Tuning a minibinder against an olfactomedin-like domain

A phenylalanine on a strand near the target's C-terminus sits at the centre of this binding site. The target is an olfactomedin-like domain-containing protein from Euteleostomi, and the binder is an 80-residue miniprotein. All structures and outcomes here are computed, so every statement about binding rests on a prediction rather than a measurement.

Target sequence: MRLSEIHMYMATIYVWYMDGYHNNRFVREYKSMADFMTTDNFTSHRLPHPWSGTGQVVYNGSIYFNKFQSHVIIKFDFKTSAISKSRQLDNAGFNNMYHYAWGGHSDIDLMVDEGGLWAVYATNQNAGNIVISKLNPSTLQIIKSWTTNHPKRSAGEAFMICGTLYVTNGYSGGTKVYYAYSTNSSTYEYIDIAFQNKYSHISMLDYNPRDRALYAWNNGHQVLYNVTLFHVISSQEL

Starting binder sequence: SVQFIIIILPDGEIIHYLYDFDDEDKKGKKRKYTLKNGSKVILYRKKDSDSLYVIIIDPNGKKQYYEITKDGEIYQRKKS

This is the structural model for those sequences.
Amino acid sequence: MRLSEIHMYMATIYVWYMDGYHNNRFVREYKSMADFMTTDNFTSHRLPHPWSGTGQVVYNGSIYFNKFQSHVIIKFDFKTSAISKSRQLDNAGFNNMYHYAWGGHSDIDLMVDEGGLWAVYATNQNAGNIVISKLNPSTLQIIKSWTTNHPKRSAGEAFMICGTLYVTNGYSGGTKVYYAYSTNSSTYEYIDIAFQNKYSHISMLDYNPRDRALYAWNNGHQVLYNVTLFHVISSQEL
Amino acid sequence: SVQFIIIILPDGEIIHYLYDFDDEDKKGKKRKYTLKNGSKVILYRKKDSDSLYVIIIDPNGKKQYYEITKDGEIYQRKKS
């Protein structure tokens, strides 16, 4: 399936294309979605190691990815074309031990929100349920971890917005967000948010906090959902 | 124009709402939430506006009024 073979990290202008969930180490940088859709005009970046899964993220001039067949996270700086940091994500499953429902070596999913860099994975210690870790983007050290009771293998996809992890139903079930875990309160809730299925089902969901946009790929079409963050001021402070 | 609206309350509770500002079927309708601390949040759409209106009622009954425009701008309002 296209989602299981392709990861695209999208911003307002740039598209970062990574073909497949394994056996590749070349990242294509396109200056726009138009260039991606209609041209071969891209900059190719060769990574020193292949990646696993589709949970790569580009953040502040670096790509963060799970090194193939390991629980190692690599920070690669595009400007220097070198690894700036490499660190083992202790106890994280890898090699399809705790994949998302679609498989594809999706054990370790990296993502960015307003709070920075996150890893979403699972451990034997947490019985194969999702663990959320906030990472220092410079050192890759775990700042804090949250253990959930949601099985990772039952999740379709996940994305982080403003400290809340949103989890979609299984791969075959499409695009319903049904579970939300707040790292701010360390609590979860079941919710019912169905994303429109205009071109069949959504095959990719990525949040970009700089754009405040949730990007989706729906059967060859880009769909964008703007995100509005509304921090309510206490009535006592008014 | 579809917005994923996330309302973060002072106590850390969060409301998640995917809203289509072009959906004419939503005009004149309300959506209500009751929070763990007894606060209430009311989301509603006026028939003659493109905005989403928000009423936040604290546990003591004090009300705050907001408007979220279709481009994602948030304004504090007096009672509408």

That phenylalanine is Phe230. The binder's first strand runs alongside it, making backbone hydrogen bonds with the target's Asn226, Thr228, Phe230 and Val232. Throughout, residues numbered up to 80 are the binder's, and higher numbers are the target's. Each variant is made from, and compared with, the best design so far, called the baseline.

1. Problem: Does the Ile74Phe variant bind the target more tightly than the baseline does? Solution: No, it is predicted to bind far less tightly. Ile74, on the binder's seventh strand, rests against the target's Thr228 and Phe230. With phenylalanine there, no reliable binding arrangement emerges, perhaps because the ring is too bulky for the space. The starting design remains the baseline.

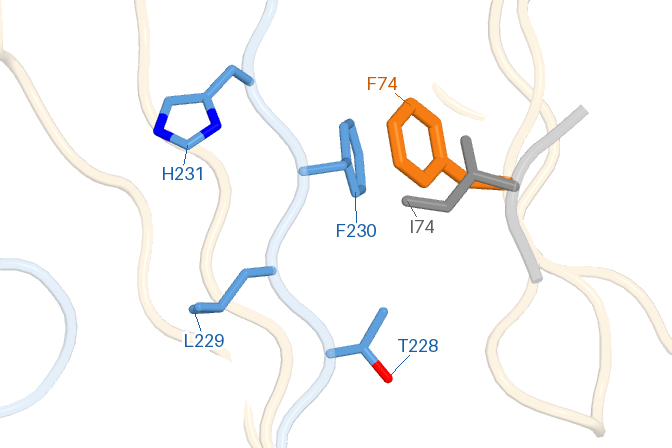
Ile74Phe near the target's Thr228 and Phe230, with the old side chain in gray, the new one in orange and target residues in blue. These views use one predicted model apiece and draw its polar contacts as dashes; the text goes by what most predictions agree on, which may be fewer bonds.

2. Problem: Does Pro10Gly make the binder–target association less stable? Solution: Yes, the predicted association becomes much less stable. Pro10 lies in the loop after the first strand, against the target's Val232 and Ser234. The glycine variant cannot be placed on the target with confidence. Glycine removes the ring and frees the backbone, which may loosen the end of the paired strand. Proline stays.

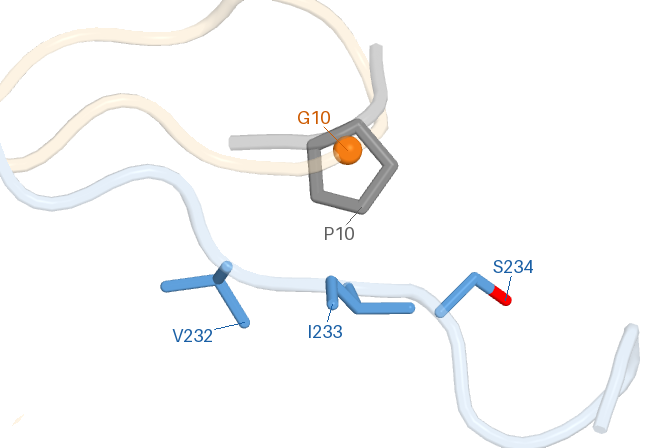
Pro10Gly beside the target's Val232, Ile233 and Ser234.

3. Problem: In plain terms, does Leu18Asp+Lys62Leu+Ile68Val help or harm binding? Solution: It harms predicted binding severely. Leu18, on the second strand, covers the target's Ile193 and Phe195. On the sixth strand, Lys62 meets Ser235, while Ile68 only grazes Thr228 and Phe230. The variant yields no dependable complex. A charged aspartate against a hydrophobic patch is a plausible cause, but this variant cannot separate the mutations. None is kept.

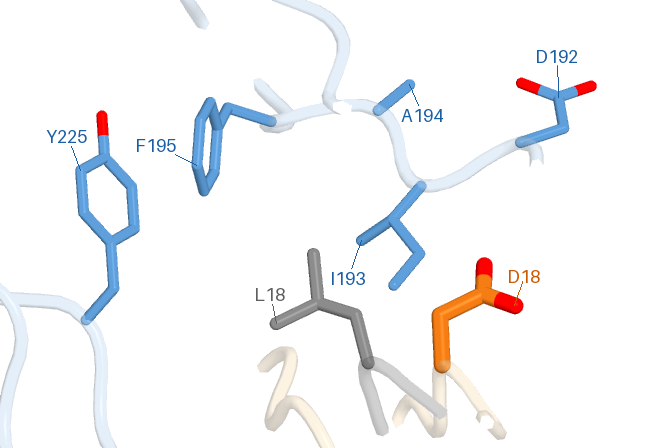
Leu18Asp near the target's Ile193, Ala194 and Phe195.

4. Problem: Is Lys62Leu worth making on its own? Solution: Not for binding, as essentially no change is expected. Lysine lies against the target's Ser235, whereas leucine hardly reaches it, so that contact seems dispensable. This suggests that the previous loss involves Leu18Asp, Ile68Val or both. The baseline keeps lysine.

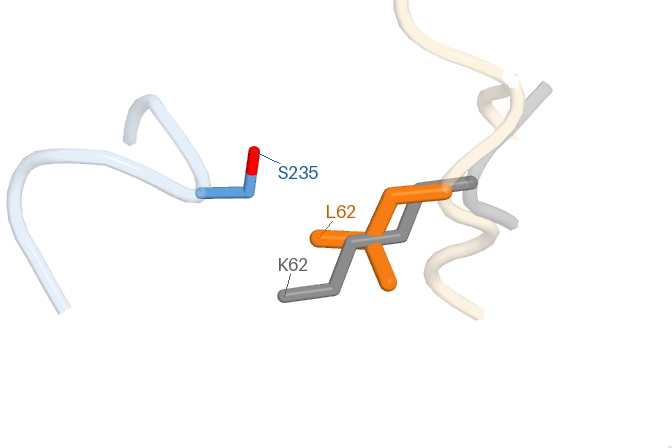
Lys62Leu next to the target's Ser235.

5. Problem: The Ile6Asn variant and the baseline bind about equally: true or false? Solution: False; the variant is predicted to bind far worse. Ile6 pairs its backbone with the target's Thr228 and Phe230 and sets its side chain among Ile161, Tyr166 and Leu229. With asparagine, the binder's position becomes uncertain. A polar amide probably sheds water here without finding enough hydrogen-bond partners. Ile6 is retained.

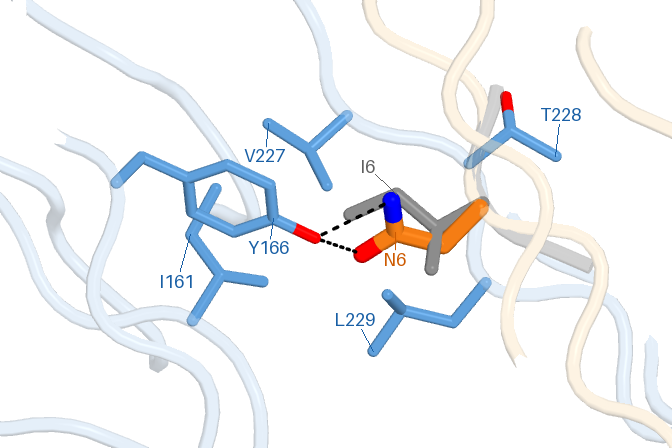
Ile6Asn among the target's Ile161, Tyr166 and Leu229.

6. Problem: Is the Ile7Asn variant a stronger or a weaker binder than the baseline? Solution: A much weaker one, by prediction. Ile7 points to the opposite face of the first strand from Ile6 and touches the target's Phe230. Again, asparagine gives no trustworthy complex. It offers the ring little nonpolar surface and favors strands less than isoleucine does, and either could matter. The mutation is dropped.

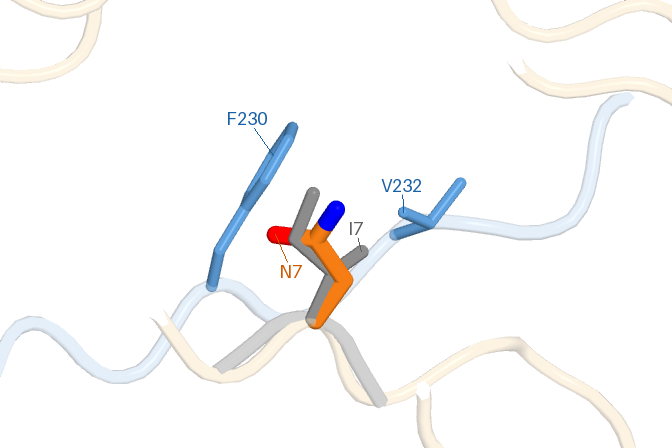
Ile7Asn near the target's Phe230 and Val232.

7. Problem: Does the Ile7Thr+Ile8His+Asp58Glu variant bind more tightly than the baseline? Solution: No, less tightly in the model. Thr7 still touches the target's Phe230. His8 preserves the strand pairing and Ile8's contact with His231, and adds Cys162. On the fifth strand, Glu58 keeps Asp58's hydrogen bond to Ser235 and also bonds to its backbone. Elsewhere, Ile68 gains contact with Phe230 as Ile56 loses it, and Gln64 leaves Leu238. These contacts do not explain the decline or single out a mutation. The baseline stands.

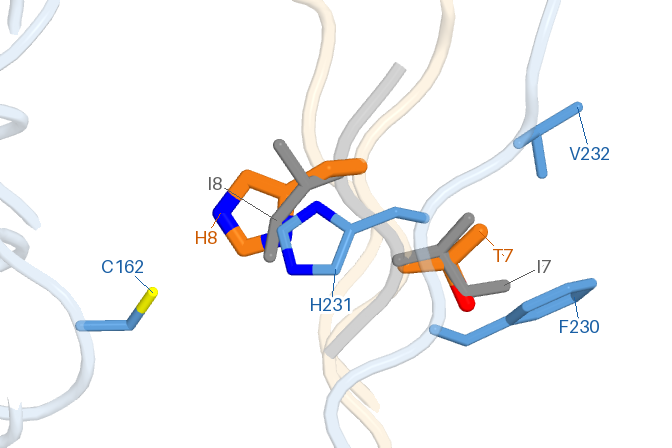
Ile7Thr and Ile8His with the target's Cys162, Phe230, His231 and Val232.

8. Problem: Does Gln64Arg make the association less stable? Solution: No, it is predicted to become more stable. Gln64, on the sixth strand, hydrogen-bonds to the backbone of the target's Ile233 and touches Leu238. Arginine keeps that bond and lies against Ser235 instead, while Ile56 parts from Phe230 and Lys62 from Ser235. Its long, charged side chain may be a better donor to the exposed backbone carbonyl. This variant becomes the baseline.

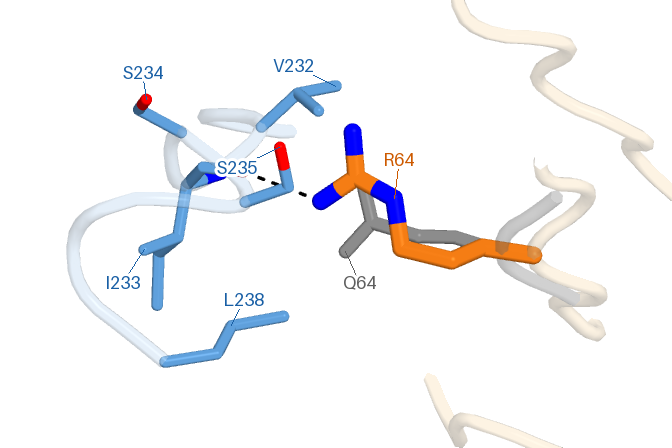
Gln64Arg alongside the target's Ile233, Ser235 and Leu238.

9. Problem: Does Ile74Glu help or harm binding? Solution: It does great harm to predicted binding. In the current baseline, Ile74 leans on the target's Phe230, and with glutamate no convincing complex forms. Burying a carboxylate against the ring is probably costly. Given the phenylalanine result, both shape and nonpolar character appear to count here. Isoleucine stays.

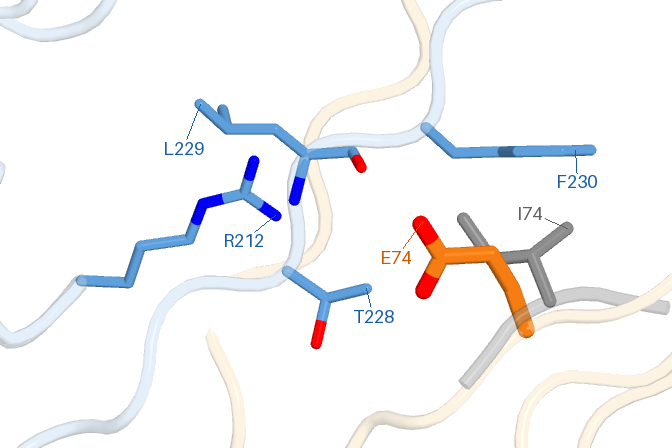
Ile74Glu near the target's Arg212, Thr228 and Phe230.

10. Problem: Is Ile5Gln+Pro10Phe+Arg64Phe worth making? Solution: Probably not; binding is predicted to fall sharply. Ile5, on the first strand, only brushes the target's Thr228, but Pro10 sits against Val232 and Ser234, and Arg64 bonds to the Ile233 backbone. The variant has no well-defined placement. Phenylalanine can supply neither proline's backbone constraint nor arginine's side-chain hydrogen bond, though each mutation's share is unknown. All are discarded.

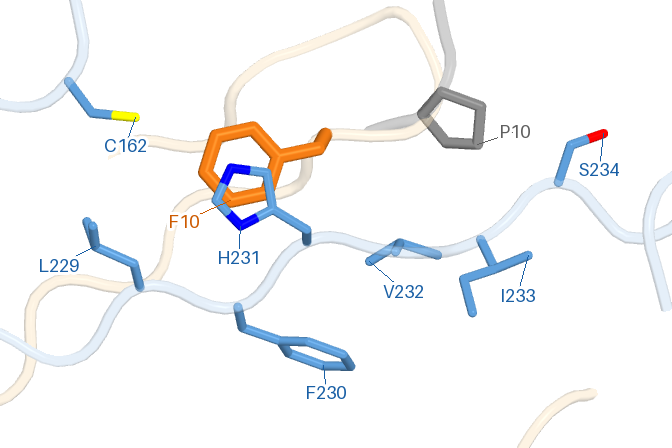
Pro10Phe, with the variant laid onto the earlier design's pose, near the target's His231, Val232 and Ser234.

11. Problem: The Ile8Phe variant and the baseline bind about equally: true or false? Solution: False; the variant is predicted to bind better. Ile8 pairs its backbone with the target's Phe230 and Val232 and touches His231. Phenylalanine preserves all this and extends to Cys162 and Leu229, while the binder's Phe4 picks up Phe195. The ring seems to fill space that isoleucine leaves open. The new baseline carries Ile8Phe along with Gln64Arg.

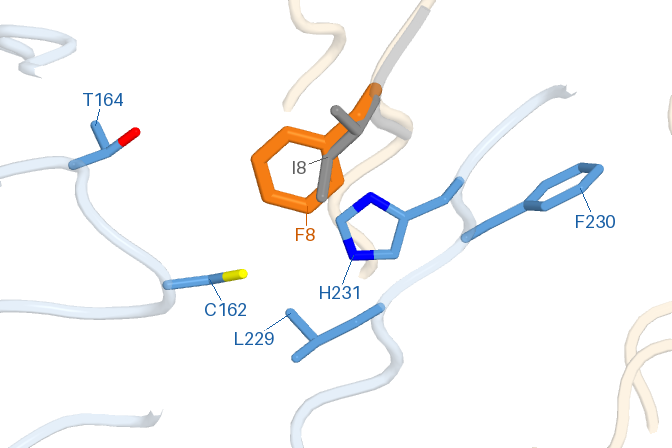
Ile8Phe among the target's Cys162, Leu229 and His231.

12. Problem: Is the Arg45Gln variant a stronger or a weaker binder than the baseline? Solution: Neither; its computed binding is equivalent. Position 45, on the fourth strand, makes no lasting contact with the target as either residue, which likely explains why losing the charge matters so little. Arginine remains.

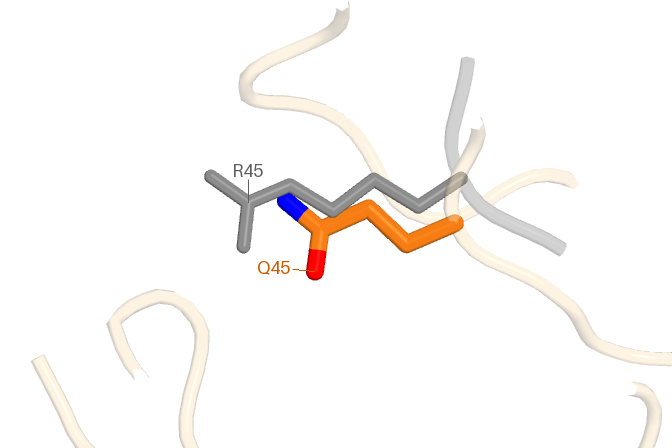
Arg45Gln, with no target residue close enough to be drawn.

13. Problem: Does the His16Lys variant bind more tightly than the baseline? Solution: No, it is expected to bind less tightly. His16, on the second strand, hydrogen-bonds to the target's Tyr166 and nestles against it, Ile191 and Ile193. Lysine still touches Tyr166 and forms a salt bridge with Glu189, but gives up the hydrogen bond and both isoleucines. Phe4 also loses Phe195, and Ile6 loses Tyr166. The salt bridge apparently cannot repay the ring's close fit, so histidine stays.

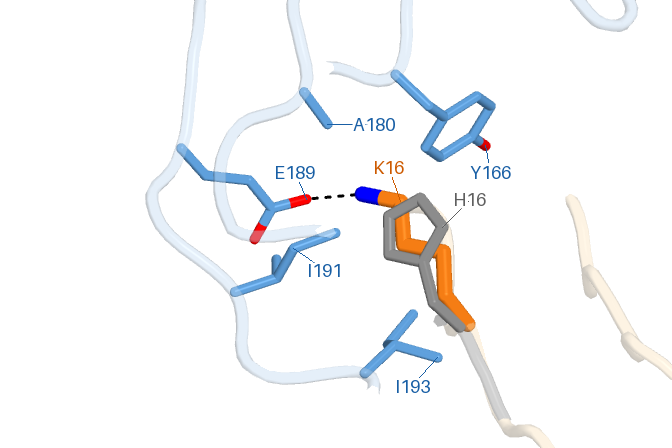
His16Lys near the target's Tyr166, Glu189, Ile191 and Ile193.

14. Problem: Does Phe8Thr make the association less stable? Solution: Yes, modelled stability drops. Threonine maintains the backbone pairing and the contact with the target's His231, but falls short of Cys162 and Leu229, as isoleucine does. This supports the inference that phenylalanine's advantage comes from its reach. Phe8 is kept.

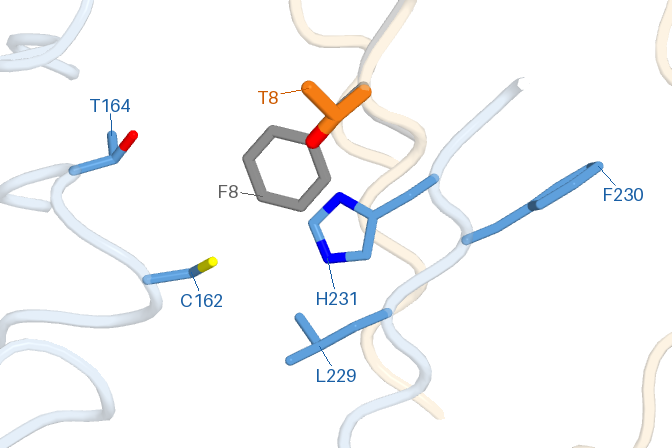
Phe8Thr beside the target's Cys162, Leu229 and His231.

15. Problem: Does Gln3Arg+Phe4Leu+Tyr66Phe help or harm binding? Solution: It is predicted to help. Early in the first strand, Arg3 keeps glutamine's contact with the target's Asn226 and hydrogen bond to Thr228, and adds packing against Thr228. Leu4 retains the backbone pairing and Ile193 but gives up Ile161, Tyr166 and Phe195, and Ile6 also loses Tyr166. On the sixth strand, Phe66 meets Phe230 as tyrosine does. With so much packing lost, the contacts do not readily explain the gain, and no mutation can be credited alone. All three enter the baseline.

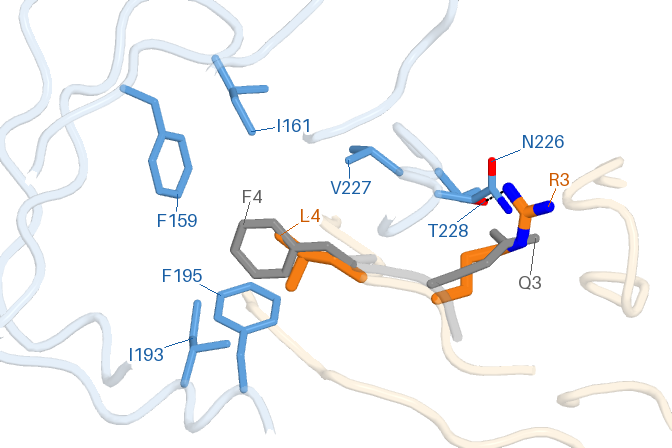
Gln3Arg and Phe4Leu near the target's Ile193, Phe195, Asn226 and Thr228.

16. Problem: Is Ile74Phe worth making in the current baseline? Solution: Probably not; a large fall in binding is predicted. Isoleucine touches the target's Thr228 and Phe230. This time the variant can be placed on the target, but its ring meets only Phe230. The same outcome in two backgrounds suggests that phenylalanine fits this spot poorly. Ile74 stays.

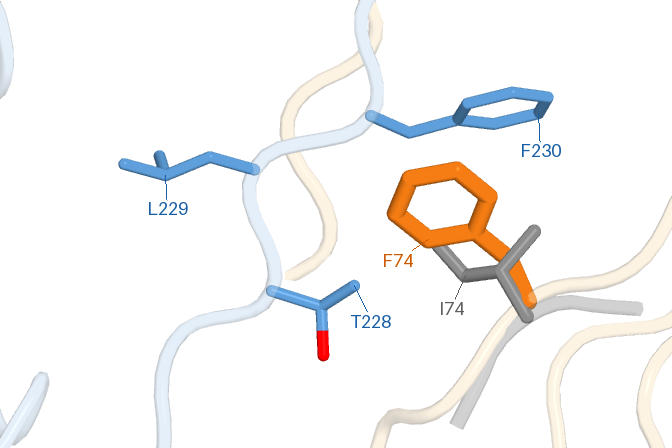
Ile74Phe with the target's Thr228, Leu229 and Phe230.

17. Problem: The Leu9Phe variant and the baseline bind about equally: true or false? Solution: True, their predicted binding is about equal. At the end of the first strand, either side chain lies against the target's Val232. The larger ring finds no further partner and so seems to add nothing. Leucine is retained.

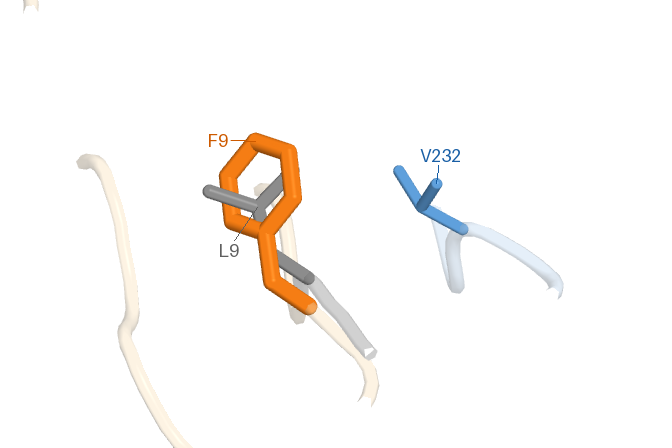
Leu9Phe next to the target's Val232.

The best design overall is variant 15, which carries Gln3Arg+Phe4Leu+Ile8Phe+Gln64Arg+Tyr66Phe relative to the start. Its interface is modelled with confidence, and it is predicted to bind far better than the starting design.

Final binder sequence: SVRLIIIFLPDGEIIHYLYDFDDEDKKGKKRKYTLKNGSKVILYRKKDSDSLYVIIIDPNGKKRYFEITKDGEIYQRKKS

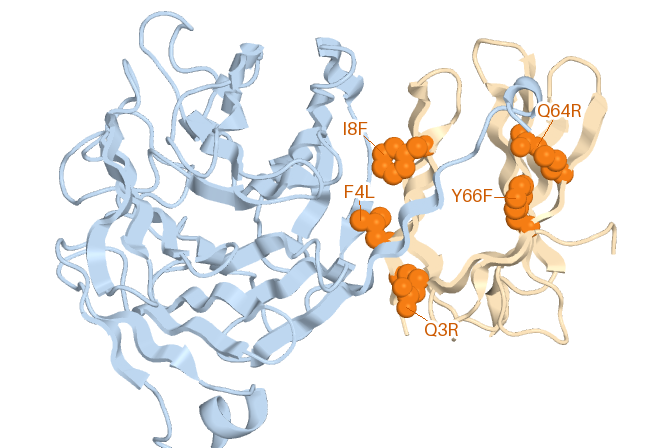
The final complex, with the target in pale blue, the binder in pale orange and side chains that differ from the start as orange spheres.

What does this target want from a binder? The predictions favor a strand paired with the target from Asn226 to Val232, with hydrophobic side chains on both faces. On one face, they favor Ile6 against the target's Ile161 and Leu229, and Phe8 reaching Cys162, Leu229 and His231. On the other, the target's Phe230 is surrounded by the binder's Ile7, Phe66 and Ile74, with isoleucine preferred over phenylalanine or glutamate at 74.

Around this core, they favor proline at 10, histidine at 16 against the target's Tyr166, and arginine at 64 bonding to the Ile233 backbone. Arg3, Leu4 and Phe66 are supported only as a set, and keeping a hydrophobic residue at 18 is a reasonable but less certain inference. Positions 9, 45 and 62 tolerate the changes tried. The predictions argue against asparagine at 6 or 7, glycine at 10, a small side chain at 8, and trading the ring at 16 for a salt bridge.